User: The target is the damage-inducible protein DinB from Bacillales, and the binder is an 88-residue minibinder.

Target sequence: MHELFLYNWQIREDWFRWCESLSEEELIQKRVGGMGSFLHTLYHVIDCEQIWVNQMLKEPVIQRNMEEIKKLNEVIDYSNEMKEKTNLFLIDYMNKKEAMDNVLKINRKDREPSFFPYDKVLLHICLHEVHHIGQLSIWARELNRKPVSSDILFRNIDLEFIE

Starting design: GDADDAFKGPYGPLFREADALVDELNDKVDEMAAAGTQDRKALYAIIEKIKVVKAEAAKVLKTPSQKQILEDMIDAVDFAYLFMKMPQ

A model of the two together, with the target as the first chain:
Amino acid sequence: MHELFLYNWQIREDWFRWCESLSEEELIQKRVGGMGSFLHTLYHVIDCEQIWVNQMLKEPVIQRNMEEIKKLNEVIDYSNEMKEKTNLFLIDYMNKKEAMDNVLKINRKDREPSFFPYDKVLLHICLHEVHHIGQLSIWARELNRKPVSSDILFRNIDLEFIE
Amino acid sequence: GDADDAFKGPYGPLFREADALVDELNDKVDEMAAAGTQDRKALYAIIEKIKVVKAEAAKVLKTPSQKQILEDMIDAVDFAYLFMKMPQ
């Protein structure tokens, strides 16, 4: 599980570097698929991580309108803050996993609560990002540019102790 | 309960609007989930109305029933954001 987050964060960082060559106009240009642009698709996958991790931590969900996000640096800063928080959550969860009831309960007015096992929530976060990152590769090819390689088999994922 | 009616007093209409917006957002999310669709523009429009009403409600919050409506607003917005993070 932690390895999938490390992989996704590495891919995400490579897409940030890839996007540095795009103008601000190109970053937000409307495109078919995903969340409509490079910038908003990258924002969206980080926001998914934030929302689910904060729900599992029982902390306030950060509420932002994606349409207000205009700059790559805002997304990079957000990613760095969330990676730190998620990494700490994962370390704590892995150390306490066997001793705790790890089911997320989501309440809604006049509705049955939803129950999501933490392992399934963590898988959802990772798979959601993989699905959206694939769209970036399509757009990169439409621009006649080489996309970031997503091949996990050829990536050096640091599996050493995560502190 | 009868002794704690969120809709009584000078701010009753505000909390009635808040409660109605909670229902609108939750119903819209359920409708989209059942249809396998996601209209983010429609959801954001309701969420923006909730943000405005929530800010006003927080200033005049007095009763447990009114606190519950505020919690329902938070829960509805949080769930809408979770729904929007599901793959499409």
């Amino acid at each position: 599980m932690h390895e999938l987050f490390l992989y996704n964060w590495q891919i995400r960082e490579d897409w940030f570097r890839w996007c540095e060559s795009l103008s601000e106009e190109e970053l937000i240009q409307k495109r078919v698929g995903g969340m409509g642009s490079f910038l908003h698709t990258l924002y969206h996958v980080i926001d998914c991580e934030q929302i689910w991790v904060n729900q599992m931590l029982k902390e306030p969900v950060i509420q932002r309108n994606m349409e207000e996000i205009k700059k790559l640096n805002e997304v990079i800063d957000y990613s760095n803050e969330m990676k730190e928080k998620t990494n700490l959550f994962l370390i704590d969860y892995m150390n306490k996993k066997e001793a705790m009831d790890n089911v997320l309960k989501i309440n809604r007015k006049d509705r049955e609560p939803s129950f999501f096992p933490y392992d399934k929530v963590l898988l959802h976060i990772c798979l959601h990002e993989v699905h959206h990152i694939g769209q970036l590769s399509i757009w990169a090819r439409e621009l006649n540019r080489k996309p970031v390689s997503s091949d996990i088999l050829f990536r050096n994922i640091d599996l050493e102790f995560i502190e | 309960g009868d002794a704690d009616d969120a809709f009584k007093g000078p701010y009753g209409p505000l909390f009635r609007e808040a409660d109605a917006l909670v229902d609108e957002l939750n119903d819209k999310v359920d409708e989209m989930a059942a249809a396998g669709t996601q209209d983010r523009k429609a959801l954001y429009a309701i969420i923006e109305k909730i943000k405005v009403v929530k800010a006003e409600a927080a200033k005049v919050l007095k009763t447990p029933s009114q606190k519950q409506i505020l919690e329902d607003m938070i829960d509805a917005v949080d769930f809408a954001y979770l729904f929007m993070k599901m793959p499409q």

How does this design sit on the target?

Reply: Every structure and binding outcome here is a prediction from a modelled interface, with nothing measured. On binder helix 1, Asp19, Asp23, Asp27 and Asp30 form salt bridges with a basic target loop carrying Arg108, Lys109 and Arg111. On helix 3, Phe79 rests against target Ile106 and Arg108, while Leu82 and Lys85 cover a largely nonpolar patch around target Ile51. Each variant is built on the best design so far, the reference, and compared with it.

User: What does Leu82Phe do?

Reply: Predicted affinity is lower. Leucine fits against target Ile51, Trp52, Gln55 and Ile106, whereas phenylalanine keeps only Trp52 of these and reaches target Phe116. Binder Asp78 also loses target Val61. The rigid ring probably suits this patch less well, and leucine stays.

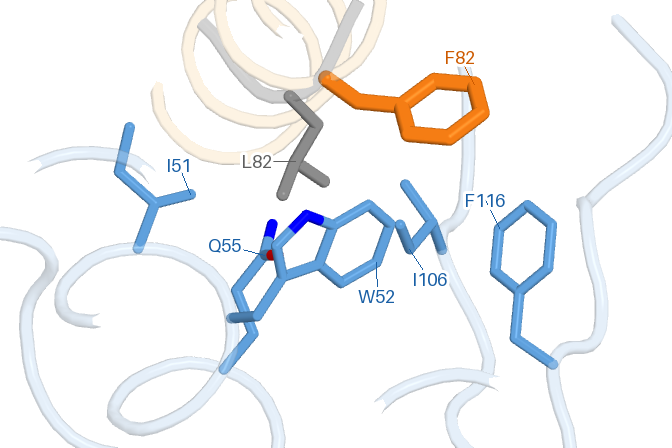
Leu82Phe, with the old side chain gray, the new one orange, and target Ile51, Trp52, Gln55, Ile106 and Phe116 blue. Here and below, any dashes link polar atoms that lie close in one sampled model; some don't hold up in repeat predictions, and the text doesn't count them.

User: And Asp75Asn?

Reply: Predicted affinity is about the same, so the reference stands. On helix 3, the aspartate only grazes target Asn107. The neutral amide settles against it, apparently to little effect.

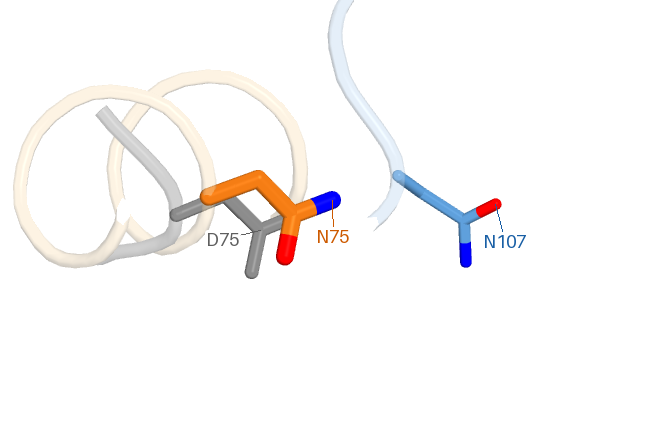
Asp75Asn beside target Asn107.

User: What about Leu82Trp?

Reply: This replacement is predicted to diminish binding and is dropped. Tryptophan touches target Trp52, Ile106 and Phe116 but, like phenylalanine, gives up Ile51 and Gln55. Binder Val77 and Asp78 lose target Gln63 and Val61 respectively, suggesting that the bulky ring disturbs how helix 3 sits.

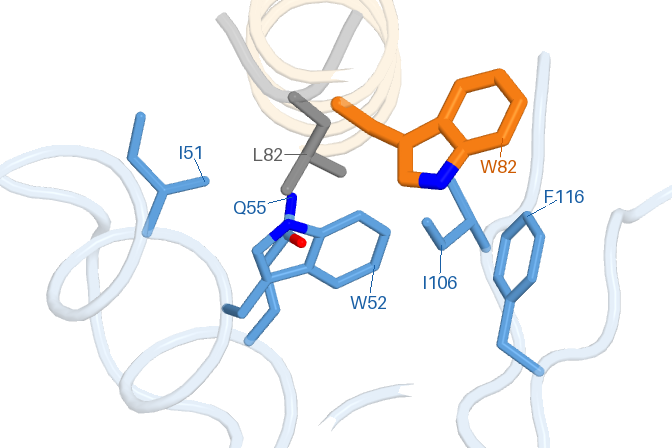
Leu82Trp among target Ile51, Trp52, Gln55, Ile106 and Phe116.

User: How does Pro87Val fare?

Reply: Predicted affinity is higher, and this variant becomes the reference. At the end of helix 3, proline leans on target His124, while valine meets target His128 and His131. Freeing the backbone from the proline ring may let the helix end settle better. The gain comes although binder Asn26 loses its backbone hydrogen bond to target Arg108, and binder Val77 leaves target Gln63.

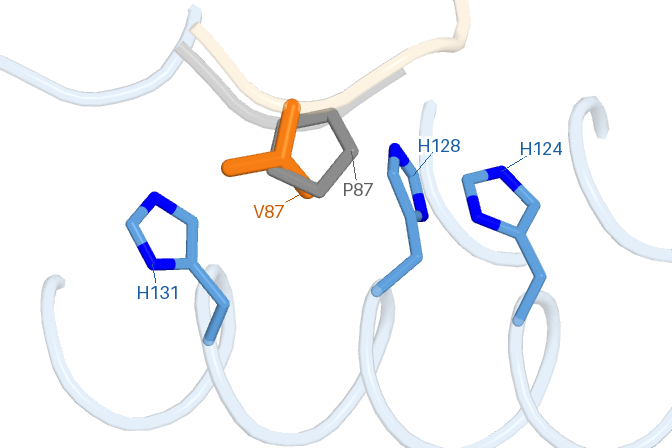
Pro87Val with target His124, His128 and His131.

User: What happens with Asp72Gln?

Reply: Predicted binding hardly changes, so Asp72 stays. Either side chain lies against target Lys109 from helix 3, and binder Asn26 regains its backbone hydrogen bond to target Arg108. A negative charge seems dispensable here.

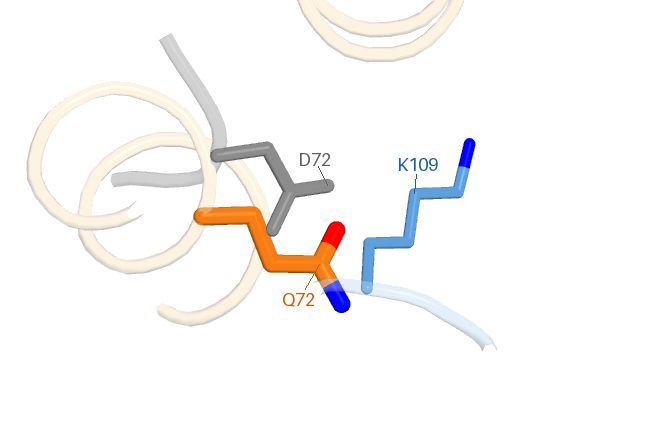
Asp72Gln beside target Lys109.

User: And Arg40Pro/Ala57Val together?

Reply: Predicted affinity stays level, and neither replacement is kept. Both are on helix 2. Proline gives up the arginine's contact with target Met35, and position 57 has no lasting contact either way. Elsewhere, gains and losses may cancel: for example, binder Asp78 gains a hydrogen bond to target Gln55, while binder Lys85 and Val87 lose target His128.

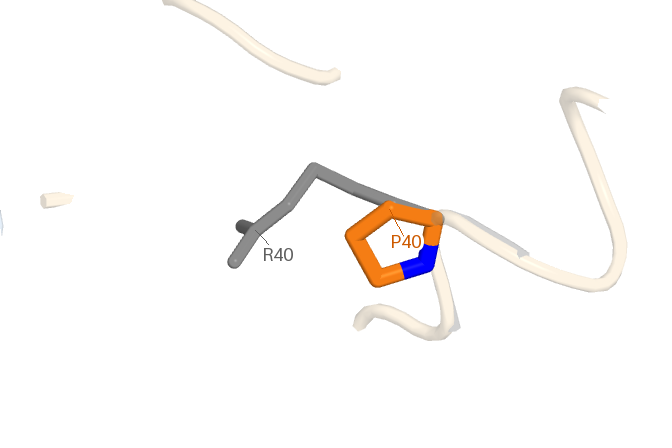
Arg40Pro, with the old binder laid onto the new pose and no target residue near enough to draw.

User: What does Asp19Glu/Tyr81Val do?

Reply: The pair is predicted to diminish binding, so the reference holds. Glu19 preserves the helix 1 salt bridge to target Lys109. On helix 3, Tyr81 only brushes target Ile51 and Arg64 in the reference, and valine rests on Ile51. Farther along, binder Lys85 loses its backbone hydrogen bond to target His128, and binder Val87 leaves target His128 and His131. That loosening may be the cost, but it cannot be assigned to either replacement alone.

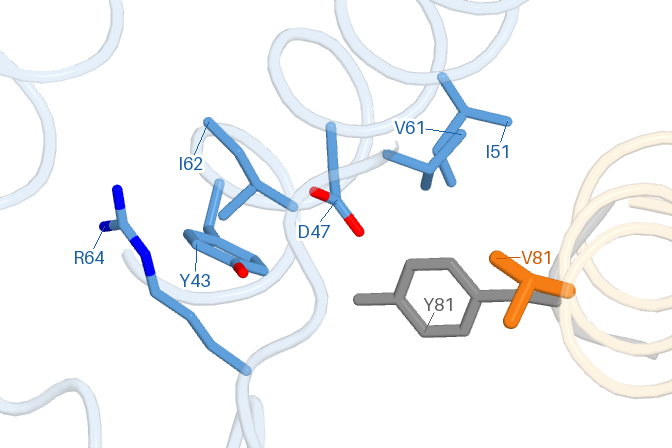
Tyr81Val with target Tyr43, Asp47, Ile51, Val61, Ile62 and Arg64.

User: What about Leu82Ile?

Reply: It is predicted to boost binding, and Ile82 joins Val87 in the reference. Both isomers touch target Ile51, Trp52 and Gln55, so their own contacts do not explain the difference. However, binder Asp78 gains a hydrogen bond to target Gln55, and binder Asn26 recovers its backbone bond to target Arg108. Branching closer to the backbone may seat the helix more comfortably.

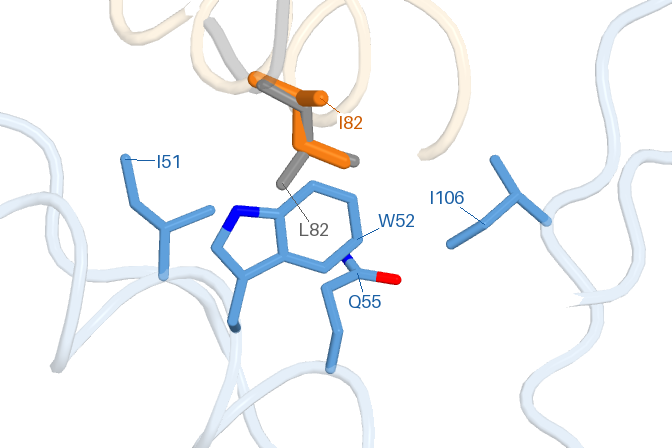
Leu82Ile among target Ile51, Trp52, Gln55 and Ile106.

User: How does Ile82Trp compare?

Reply: Predicted affinity is far lower, and isoleucine stays. The ring again trades target Ile51 and Gln55 for a position against Trp52, Ile106 and Phe116. Binder Asp78 loses its hydrogen bond to target Gln55, and binder Lys85 loses packing against target His44 and Asp47. An aromatic side chain seems too bulky to sit here without unsettling its neighbours.

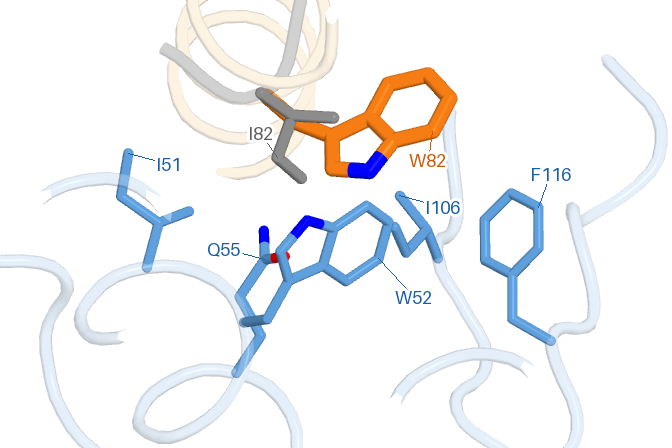
Ile82Trp among target Ile51, Trp52, Gln55, Ile106 and Phe116.

User: And Tyr44Trp/Lys85Leu?

Reply: Predicted affinity is essentially unchanged, and the pair is not carried forward. On binder helix 2, Tyr44 skims target Arg64, Asn65 and Met66, while tryptophan lies more fully on Arg64 and Asn65. Binder Leu85 keeps the lysine's packing against target His44, Asp47, Cys48 and Ile51, losing the salt bridge to Asp47 but adding a backbone hydrogen bond to His44. Binder Ile82 and Val87 lose target Gln55 and His128 respectively, so the changes may offset each other.

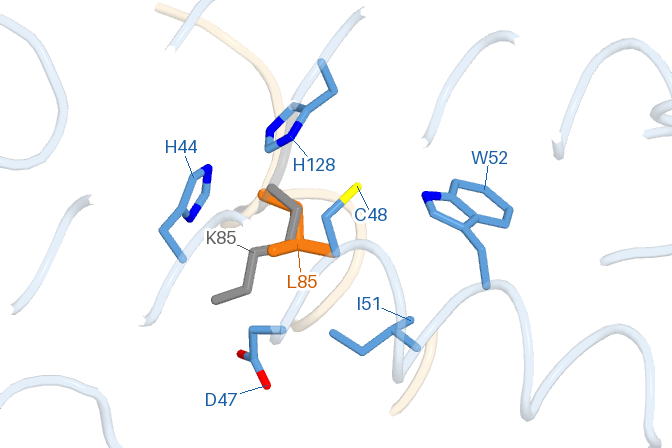
Lys85Leu with target His44, Asp47, Cys48, Ile51, Trp52 and His128.

User: What happens with Phe79Tyr/Val87Pro?

Reply: This variant has lower predicted affinity and is set aside. Tyrosine keeps the phenylalanine's contacts with target Ile106 and Arg108, but proline loses target His128 and His131 and finds no stable partner. Proline is the likelier cause, since the opposite replacement helps on its own, though the tyrosine may contribute.

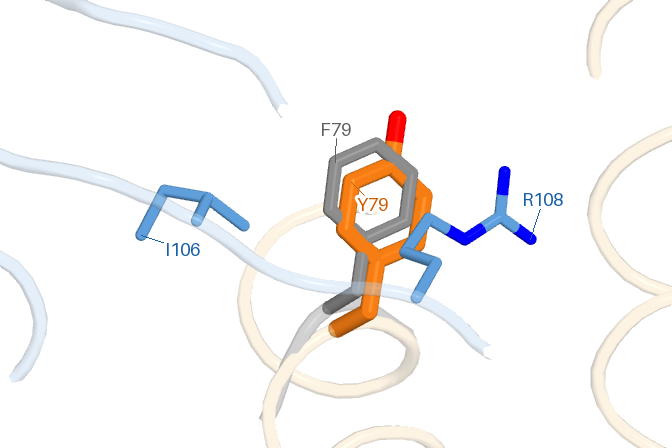
Phe79Tyr beside target Ile106 and Arg108.

User: What about Ile82Trp/Lys85Gln?

Reply: Together they are predicted to diminish binding, so neither is kept. Trp82 again abandons target Ile51 and Gln55, and binder Asp78 loses target Gln55 and Val61. Gln85 still touches target Cys48 and Ile51 but loses His44 and the Asp47 salt bridge. The drop is smaller than with Ile82Trp alone, so glutamine may soften the ring's effect, though its contacts do not show how.

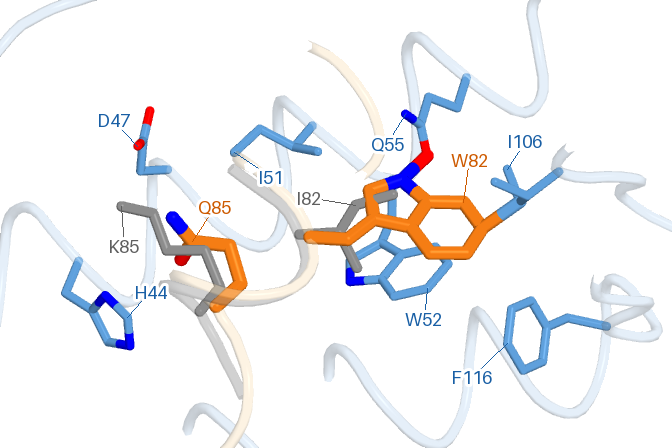
Ile82Trp/Lys85Gln with target His44, Asp47, Ile51, Trp52, Gln55, Ile106 and Phe116.

User: How does Asp72Glu/Lys85Ile fare?

Reply: Predicted affinity is higher, and both replacements enter the reference. Glu72 lies against target Lys109 just as aspartate does. Ile85 gives up the salt bridge to target Asp47 and the backbone hydrogen bond to target His128, but keeps His44, Cys48 and Ile51 and adds Trp52. Nearby, binder Ile74 meets target Pro60, binder Tyr81 meets target Val61, and binder Asp78 hydrogen-bonds to that valine's backbone. A branched hydrocarbon plausibly suits the nonpolar patch, although neither replacement is tested alone.

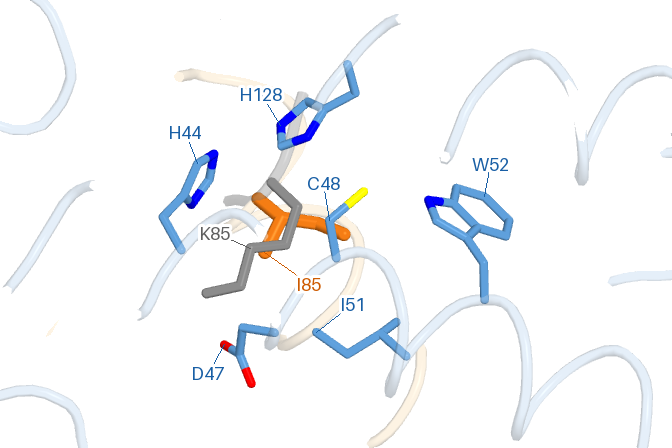
Lys85Ile with target His44, Asp47, Cys48, Ile51, Trp52 and His128.

User: And Lys51Met/Glu72Pro?

Reply: Predicted affinity is lower, leaving the reference as it is. On binder helix 2, Lys51 has no lasting contact, while methionine reaches target Gln63. Pro72 loses target Lys109, and binder Asp23 comes near the like-charged target Asp110. Proline lacks a backbone amide hydrogen and may distort helix 3, but the pair's effects are not separated.

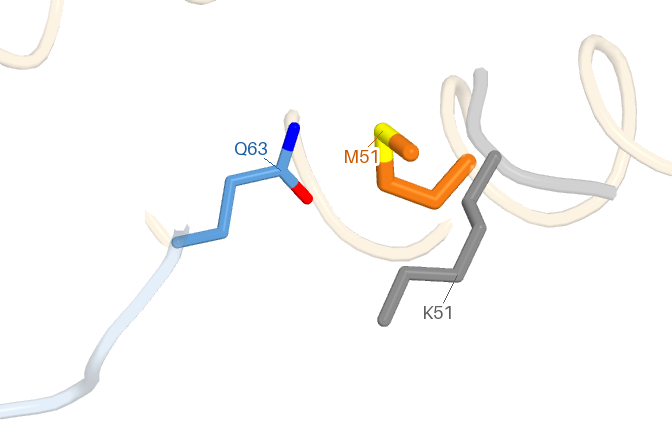
Lys51Met beside target Gln63.

User: What does Lys51Asn/Ile74Glu do?

Reply: It leaves predicted binding about the same and is not kept. Binder Asn51 gains a hydrogen bond to target Gln63, while Glu74 on helix 3 loses the isoleucine's contact with target Pro60. These may balance, or both may matter little.

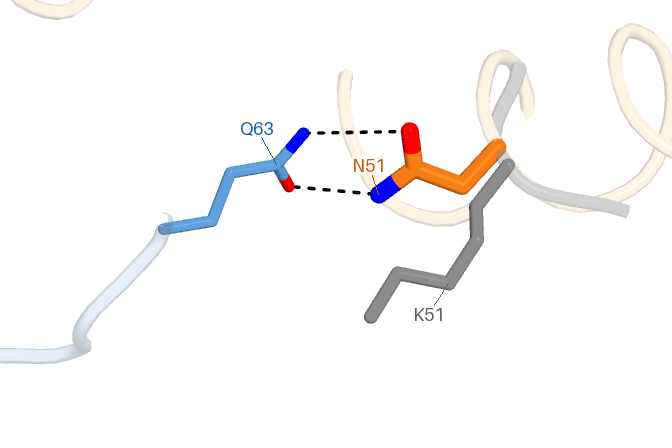
Lys51Asn beside target Gln63.

User: What about Phe79Glu?

Reply: It is predicted to diminish binding sharply, so Phe79 stays. Glutamate still touches target Ile106 and hydrogen-bonds to the backbone of target Asn107, but loses Arg108. Binder Glu72, Ile74 and Val77 also lose target Lys109, Pro60 and Gln63 respectively. Although the loop is basic, this spot probably needs a broad ring against the isoleucine and arginine, and partly burying a charge may be costly.

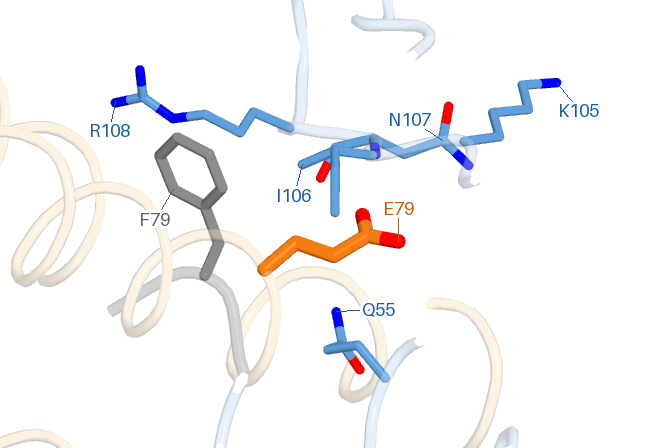
Phe79Glu with target Gln55, Lys105, Ile106, Asn107 and Arg108.

User: And Lys51Arg?

Reply: Predicted affinity is much the same, and binder Lys51 stays. Where lysine has no stable partner, arginine merely grazes target Gln63, consistent with a position at the edge of the interface.

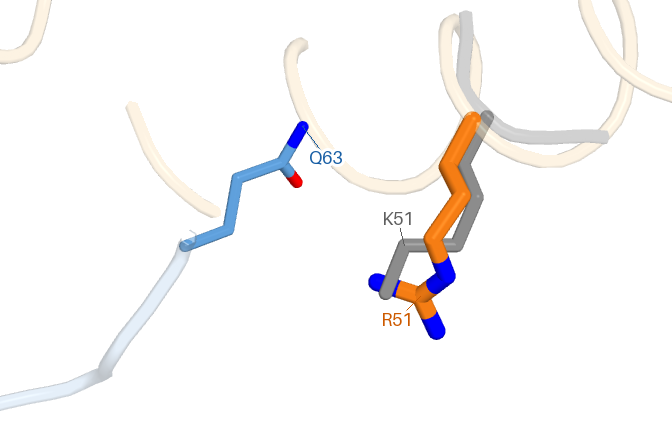
Lys51Arg beside target Gln63.

User: Which design is best overall?

Reply: It is the reference carrying Asp72Glu/Leu82Ile/Lys85Ile/Pro87Val. Its predicted affinity is far higher than the starting design's, and its interface is modelled with confidence.

Final design: GDADDAFKGPYGPLFREADALVDELNDKVDEMAAAGTQDRKALYAIIEKIKVVKAEAAKVLKTPSQKQILEEMIDAVDFAYIFMIMVQ

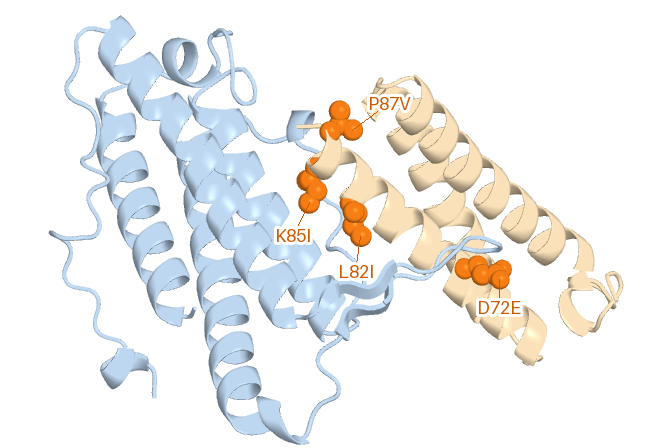
The whole final complex, with the target pale blue, the binder pale orange, and side chains that differ from the start as orange spheres.

User: What does this target want from a binder?

Reply: The predictions favor compact, branched nonpolar side chains where helix 3 meets target Ile51 and Trp52: isoleucine at binder position 82 and, on the evidence of a paired replacement, at 85. They favor phenylalanine at 79 against target Ile106 and Arg108, and valine over proline at 87, although that valine has no lasting contact in the final model.

Around this core, binder Asp78 and Tyr81 supply hydrogen bonds, and the aspartates of helix 1 pair with the target's basic loop, though no variant isolates their worth. Binder positions 51 and 75 look tolerant, and 72 accepts aspartate, glutamine or glutamate. The predictions argue most clearly against aromatic bulk at 82 and glutamate at 79. Proline at 72 and valine at 81 also call for caution, though each appears only alongside another replacement.